Interviewer: A phenylalanine on a loop marks this site on the hydrogenase maturation protease from Rhodobium, next to a helical surface of mixed nonpolar and charged residues.

The target sequence is: MLIIGVGHPMRGDDAAGPIAAERLADRGLDAIVLDGEGARLIHAWEGRDQIVVIDAADGGGPPGTVHVIDAAKEALSSGRFHYSSHAFGLAEAVETSRALGDLPPNFTIYAITGADFTLGKSLSPDVAAAVERVVERIAESAEKAEMP

The starting minibinder is: NIIDKVLKILLKKLEEAPEEEKEVIKLGIRMVIDFSVYVLEHGIEFDDKDILKIFEFALKKLEKNDKDSPEVKAFKKVIEILEEFLKNQ

The two are predicted to dock like this:
């Protein structure tokens, strides 16, 4: 299982993915931080069997709302969850891998609705709570997968 | 950036292509992805107008190793598709 925290660590709630990934790495899980540029995302997940992505989203509920998406089973619309300064971002990367036949067969996205993406801000309280819940959910899932 | 635009052009062409061309175009897309990662990792900047020159230089390097490799064929297809797109602008 490779965990990818997507976002900018210094842009408020866009740090949700990076902070979650860092906490999971501190627990000994295979977790990295990427800024959401699509080619680097594809390069990171190619040849993997199981991917977990944690990303901040704009919209889809109150701040701190967590959407769980099975990317292997449903197509990603680039307009549904858009929090990226990248023209070729997460949604484009997933659909490109699918079109190439290279999409990892187990692919989960945790999209956390953010409130404030201002440079220099820390996580908002509702997003910080959501990050903690997502981190625990992923860590518990990884522990159960290791138990025969 | 210009590489993102190239990828979008190639993906549209992949959808439209006859089945016998799809594997060559897919390999081309993978090679452009690898190029994009290389550029980003090394902090390489270039003018968008030079993209064809850069791709042709890369093709010449590939041809020195094996002129008939699948990679050479795929990258020739990438250049052809991009040239056609630019010609119709």
């Amino acid at each position: 299982m490779l965990i990818i925290g997507v976002g900018h660590p210094m842009r408020g709630d866009d740090a949700a993915g990076p902070i979650a990934a860092e906490r999971l790495a501190d627990r000994g899980l295979d977790a990295i931080v990427l800024d959401g540029e699509g080619a680097r995302l594809i390069h990171a997940w190619e040849g993997r069997d199981q991917i977990v992505v944690i990303d901040a989203a704009d919209g889809g509920g109150p701040p701190g709302t967590v959407h769980v998406i099975d990317a292997a089973k449903e197509a990603l619309s680039s307009g549904r969850f858009h929090y990226s300064s990248h023209a070729f971002g997460l949604a484009e990367a997933v659909e490109t891998s699918r079109a190439l036949g290279d999409l990892p067969p187990n692919f989960t996205i945790y999209a956390i609705t953010g409130a404030d993406f201002t440079l220099g801000k820390s996580l908002s309280p509702d997003v910080a709570a959501a990050v903690e819940r997502v981190v625990e959910r992923i860590a518990e899932s990884a522990e159960k997968a290791e138990m025969p | 950036n210009i590489i993102d635009k190239v990828l979008k052009i190639l993906l549209k062409k992949l959808e439209e292509a006859p089945e016998e061309e799809k594997e060559v175009i897919k390999l081309g897309i993978r090679m452009v992805i690898d190029f994009s990662v290389y550029v980003l990792e090394h902090g390489i900047e270039f003018d968008d107008k030079d993209i064809l020159k850069i791709f042709e230089f890369a093709l010449k390097k590939l041809e020195k190793n094996d002129k008939d490799s699948p990679e050479v064929k795929a990258f020739k297809k990438v250049i052809e598709i991009l040239e056609e797109f630019l010609k119709n602008q």

How are replacements judged?

Designer: All structures and effects here are computed predictions, not measurements. Each step modifies the running best and is compared with it.

Interviewer: Does Asp4→Glu/Lys8→Leu, in the binder's first helix, sacrifice binding strength?

Designer: No, predicted strength improves. Glu4 stays near the like charge of target Glu37 and against Phe88, but also reaches His86 with a hydrogen bond. Leu8 trades lysine's hydrogen bond to the target's Ala87 backbone for packing against Ala87 and Phe88. Longer reach or nonpolar cover could each help, and both replacements enter the running best.

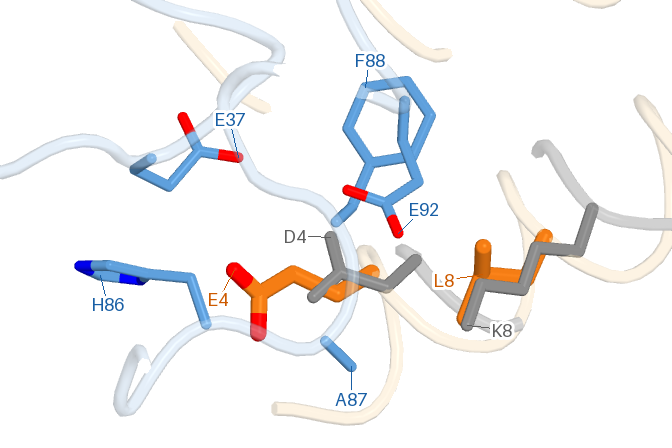
Asp4→Glu/Lys8→Leu, with old side chains in gray, new ones in orange, and target Glu37, His86, Ala87, Phe88 and Glu92 in blue. In every panel, a dashed line is a polar contact in that particular model; a bond that most other predictions lack is treated as absent in the text.

Interviewer: Tag the Arg30→Tyr variant, in the second helix: better, worse or tie?

Designer: Worse, by prediction. Arg30 lies against target Leu100, hydrogen-bonds to its backbone and forms a salt bridge with Asp102. Tyrosine touches both and hydrogen-bonds to Asp102, but loses the charge pairing and backbone bond. New contacts along the binder's first helix apparently cannot compensate.

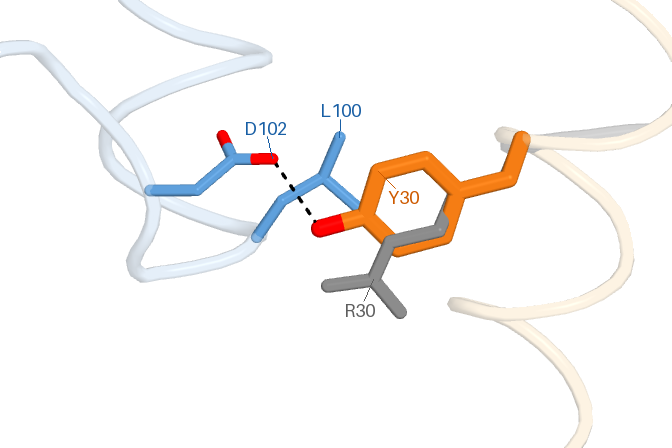
Arg30→Tyr beside target Leu100 and Asp102.

Interviewer: What does Val37→Leu do to the strength of the complex?

Designer: It is predicted to weaken it. Valine, on the second helix, rests on target Ala39 and His43. Leucine adds Arg40, so lost contact is not the explanation. Its larger shape may fit less comfortably.

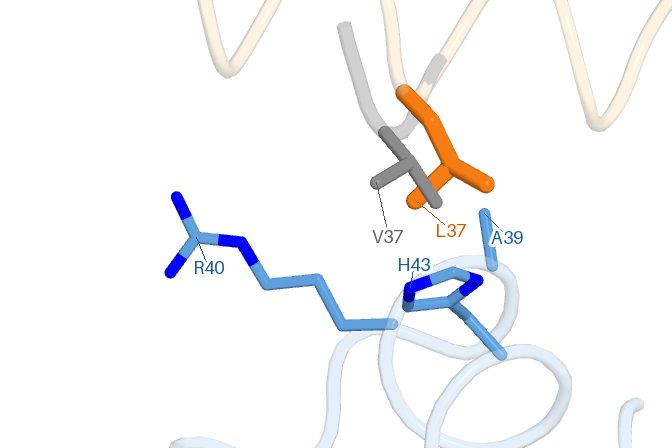
Val37→Leu with target Ala39, Arg40 and His43.

Interviewer: Does Arg30→Asn/Val37→Thr sacrifice binding strength?

Designer: Yes, predicted strength falls sharply, and neither new residue can be placed reliably against the target. Asparagine lacks the charge to pair with target Asp102, while threonine brings a hydroxyl to the position that faced Ala39 and His43. Either or both could be responsible.

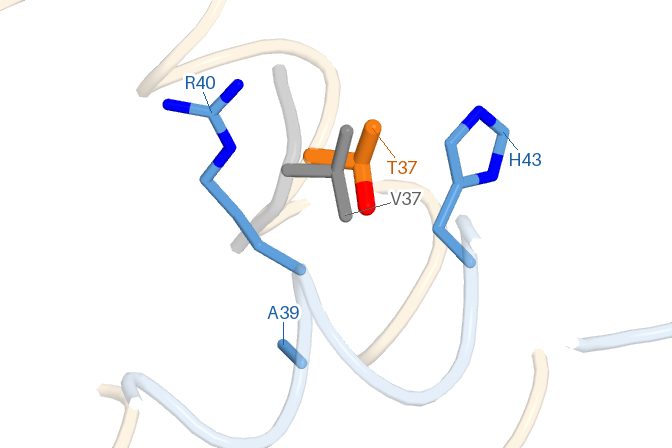
Val37→Thr with target Ala39, Arg40 and His43.

Interviewer: Is Leu7→Tyr better, worse or a tie?

Designer: Worse in the prediction. Leu7, on the first helix, leans on target Phe88. Tyrosine also reaches target Ala39, but binder Leu8 loses its hold on Ala87 and Phe88. A ring with a polar tip may suit this nonpolar patch poorly.

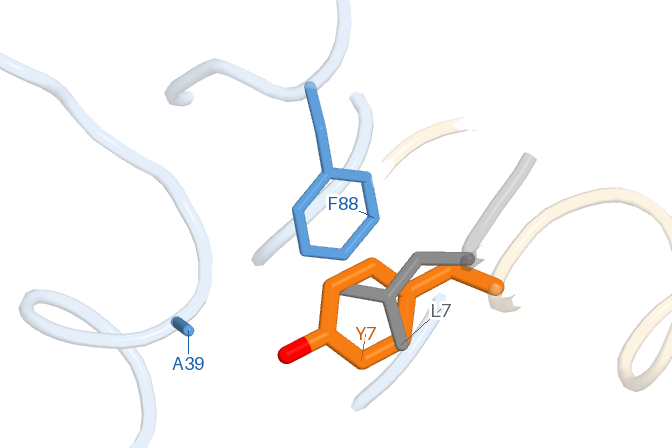
Leu7→Tyr near target Ala39 and Phe88.

Interviewer: What does Leu14→Glu/Ser36→Gly do to the complex?

Designer: It weakens the modelled binding. Position 14, in the first helix, only grazes target Ala99 either way. In the second helix, glycine loses serine's faint contact with target Glu37 and Ala39, while binder Lys26 gains a hydrogen bond to the Ala99 backbone. Glycine may loosen the helix, or the new charge may be unwelcome, but the two cannot be separated.

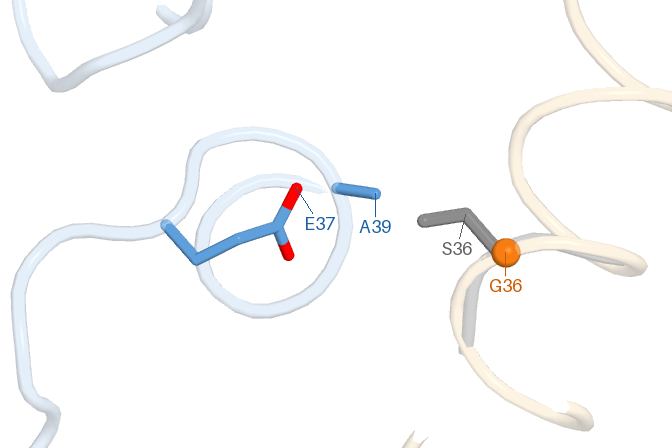
Ser36→Gly near target Glu37 and Ala39.

Interviewer: Does Leu40→Phe cost binding strength?

Designer: No, computed strength improves, and Phe40 joins the running best. Leucine, on the second helix, touches target Glu37 and Arg40, whereas phenylalanine rests on Arg40 alone. Binder Val37 also shifts from target Ala39 to Arg40. Aromatic rings pair well with arginine's flat, positive group, a plausible reason for the gain.

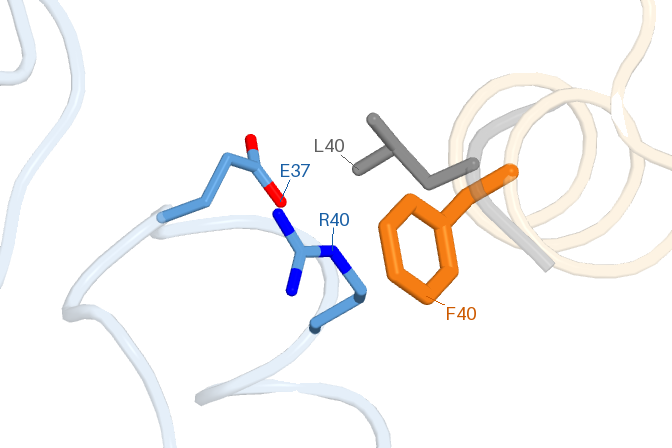
Leu40→Phe beside target Glu37 and Arg40.

Interviewer: With Phe40 in place, how would you tag Leu7→Tyr?

Designer: Worse, by a large predicted margin. Tyrosine again adds target Ala39 to its Phe88 contact, and binder Leu8 loses Phe88. A new hydrogen bond from binder Glu4 to the target's Ala87 backbone does not rescue it.

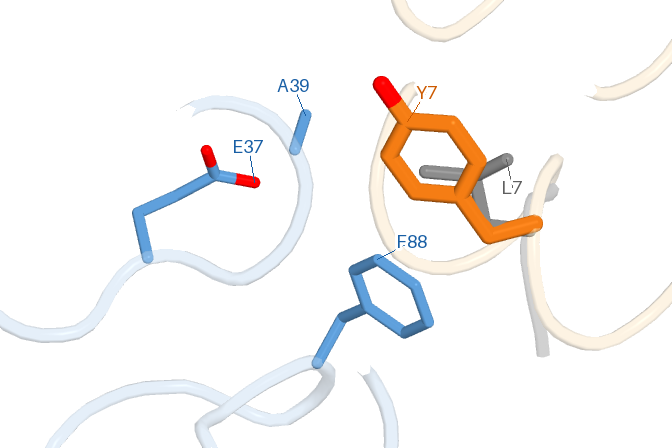
Leu7→Tyr with target Glu37, Ala39 and Phe88.

Interviewer: What does Phe40→Met do to the strength of the complex?

Designer: It weakens it in the prediction. Methionine touches target Glu37 as well as Arg40, much as leucine does, and binder Val37 regains target Ala39. That supports the inference that a ring against Arg40 matters more than broader contact.

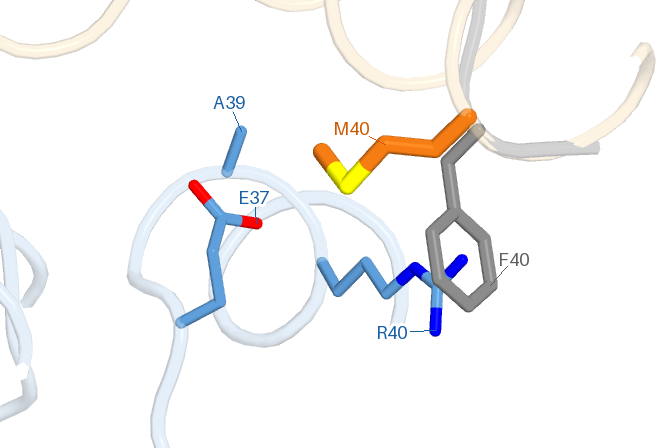
Phe40→Met with target Glu37, Ala39 and Arg40.

Interviewer: Does Lys26→Trp sacrifice binding strength?

Designer: Yes, the predicted loss is large. Tryptophan keeps this second-helix position against target Leu100 and adds a hydrogen bond to its backbone. Binder Arg30 loses its own bond to that backbone and gains a salt bridge with target Glu46. The bulky ring may be displacing arginine from a more useful arrangement.

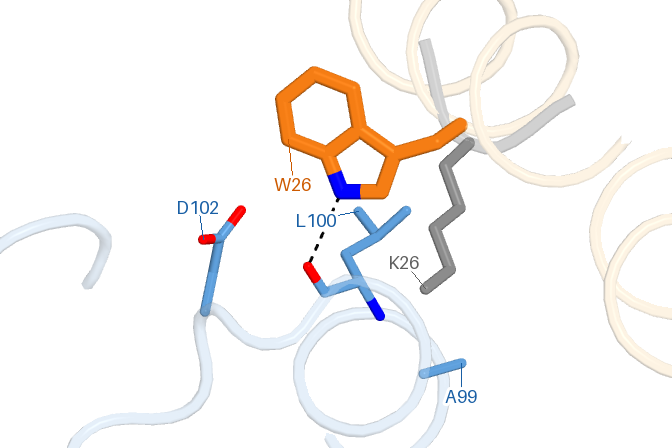
Lys26→Trp near target Ala99, Leu100 and Asp102.

Interviewer: Better, worse or tie for Leu7→Phe?

Designer: A predicted tie, so Leu7 stays. Phenylalanine keeps target Phe88 and adds Ala39, binder Leu8 loses Phe88, and binder Glu4 bonds to the target's Ala87 backbone. Tyrosine makes the same changes on this design, so its penalty probably comes from the hydroxyl rather than the ring or the lost Leu8 contact.

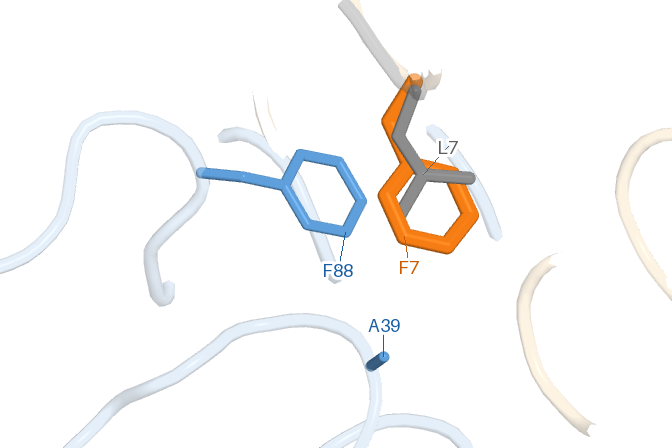
Leu7→Phe near target Ala39 and Phe88.

Interviewer: What does Glu41→Arg do to binding?

Designer: Nothing notable is predicted, and Glu41 stays. From the second helix, glutamate only brushes target His43, while arginine hydrogen-bonds to it. Such a bond may gain little over the bonds both groups can make with water.

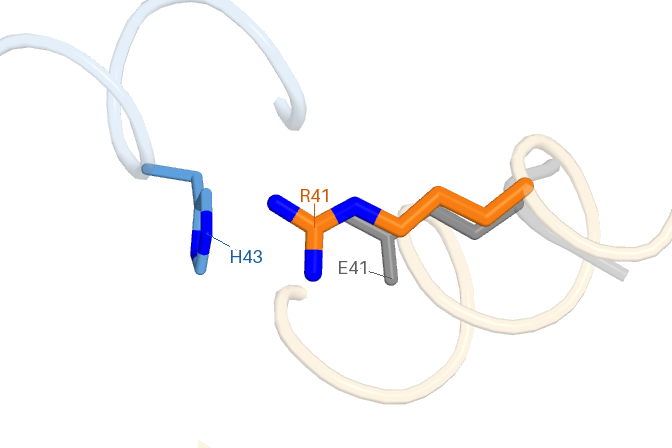
Glu41→Arg beside target His43.

Interviewer: Does Ile29→Leu give up binding strength?

Designer: No, predicted strength rises, and Leu29 enters the running best. Isoleucine, on the second helix, touches target Leu100, while leucine spans Thr96 and Leu100. Binder Leu14 also settles onto target Ala99, and binder Val37 regains Ala39. The two side chains are equal in size, so moving the branch point probably improves the fit.

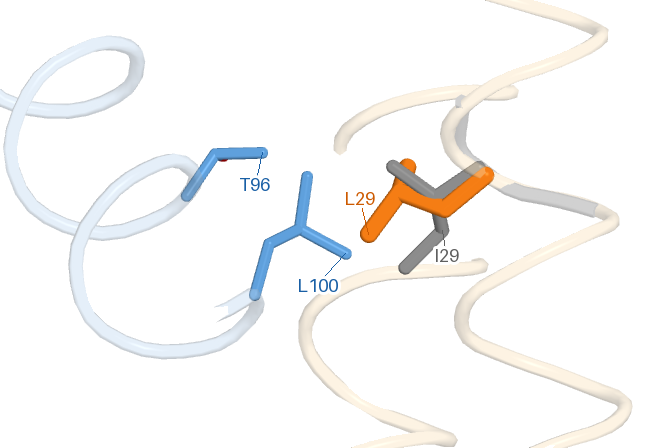
Ile29→Leu with target Thr96 and Leu100.

Interviewer: Which tag goes on Ile33→Val/Glu45→Asn?

Designer: Worse, as modelled. Valine keeps the second helix's contacts with target Ala39 and Ile42, and loop position 45 has no lasting target contact either way. However, binder Leu11 moves from target Thr96 to Glu92, binder Leu14 loses Ala99, and binder Leu29 loses Leu100. This pair alone cannot show which replacement is responsible.

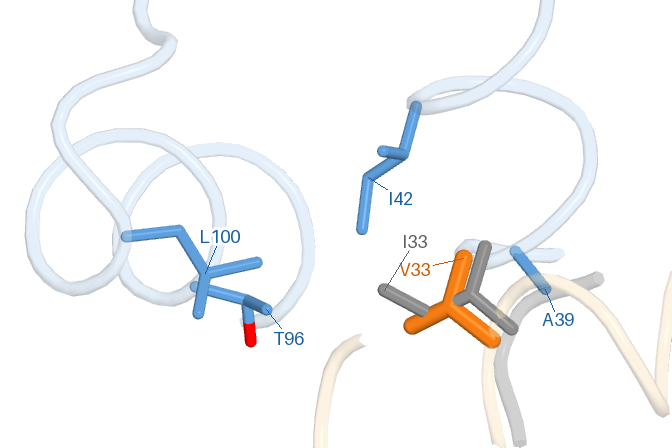
Ile33→Val with target Ala39, Ile42, Thr96 and Leu100.

Interviewer: What does Leu11→Tyr/Lys73→Arg do to the complex?

Designer: Nothing notable to its predicted strength, so neither is kept. Tyrosine, on the first helix, retains target Thr96 and adds Glu95, while binder Glu4 bonds to the Ala87 backbone. Position 73, in the fourth helix, makes no consistent target contact before or after. There appears to be room for a ring at 11.

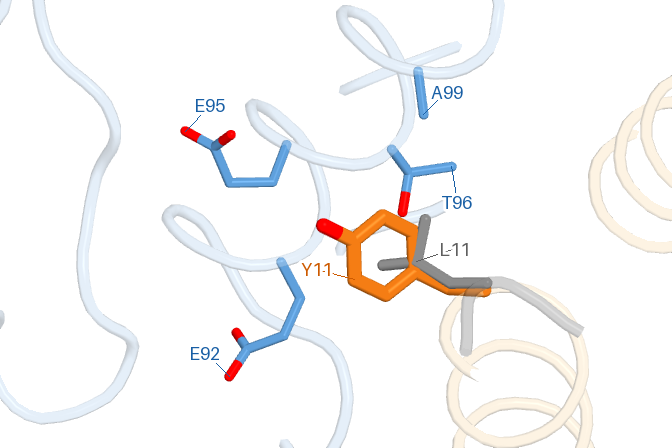
Leu11→Tyr with target Glu92, Glu95, Thr96 and Ala99.

Interviewer: Does Val37→Glu sacrifice binding strength?

Designer: Yes, predicted strength drops. Valine touches target Ala39, Arg40 and His43, but glutamate keeps only His43 and forms no salt bridge with Arg40. Among other shifts, binder Ile33 loses target Ala39 and binder Leu14 loses Ala99. With leucine also faring worse, this spot seems to prefer something compact and nonpolar.

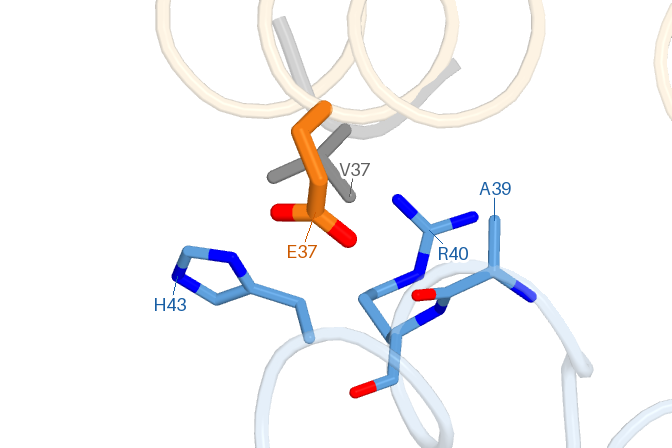
Val37→Glu with target Ala39, Arg40 and His43.

Interviewer: Is Ile33→Val alone better, worse or a tie?

Designer: It is predicted to be worse. Valine still touches target Ala39 and Ile42, yet binder Leu11, Leu14 and Leu29 again lose target Thr96, Ala99 and Leu100, respectively. Removing one carbon is thus enough, without the loop replacement. Isoleucine may set how both helices sit on the target.

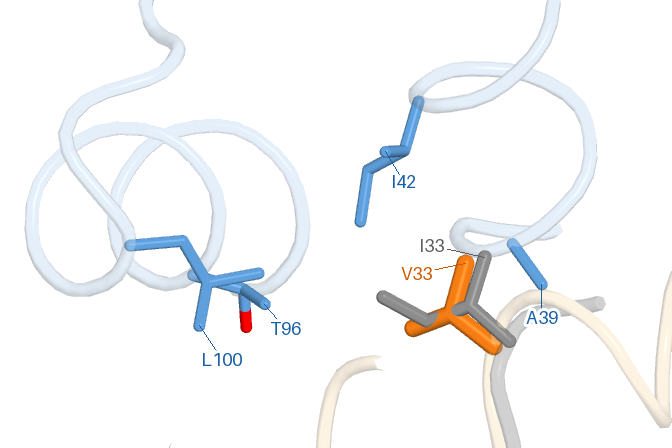
Ile33→Val beside target Ala39, Ile42, Thr96 and Leu100.

Interviewer: What does Lys13→Gln do to the strength of the complex?

Designer: It weakens it in the prediction. Neither side chain at this first-helix position holds a contact with the target, so the contacts do not explain the result.

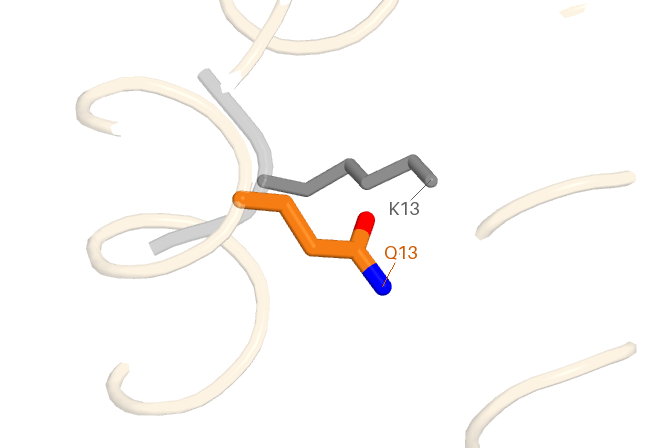
Lys13→Gln, with no target residue near enough to draw.

Interviewer: Which design is best overall?

Designer: The one carrying Asp4→Glu/Lys8→Leu/Ile29→Leu/Leu40→Phe. It is predicted to bind far better than the start, with a confidently modelled interface.

Its sequence is: NIIEKVLLILLKKLEEAPEEEKEVIKLGLRMVIDFSVYVFEHGIEFDDKDILKIFEFALKKLEKNDKDSPEVKAFKKVIEILEEFLKNQ

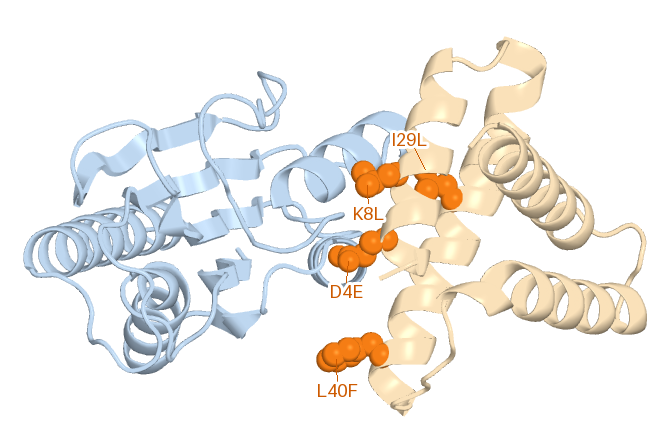
The whole final complex, with the target in pale blue, the binder in pale orange and side chains that differ from the start as orange spheres.

Interviewer: What does this target want from a binder?

Designer: The predictions favor two helices presenting a mostly nonpolar face. Binder Glu4, Leu7 and Leu8 gather around target Phe88, with Glu4 bonding to its backbone in the final design. Binder leucines 11, 14 and 29 cover target Thr96, Ala99 and Leu100. Isoleucine at 33 fits target Ala39 and Ile42, a compact valine at 37 fits Ala39, Arg40 and His43, and an aromatic ring at 40 meets target Arg40. Binder Arg30 supplies the polar anchor to target Asp102 and the Leu100 backbone, with Lys26 alongside.

In the binder, the predictions disfavor tyrosine at 7 or 30, tryptophan at 26, valine at 33, leucine or glutamate at 37, methionine at 40 and, for unclear reasons, glutamine at 13. They appear to reward a well-matched shape more than extra contacts.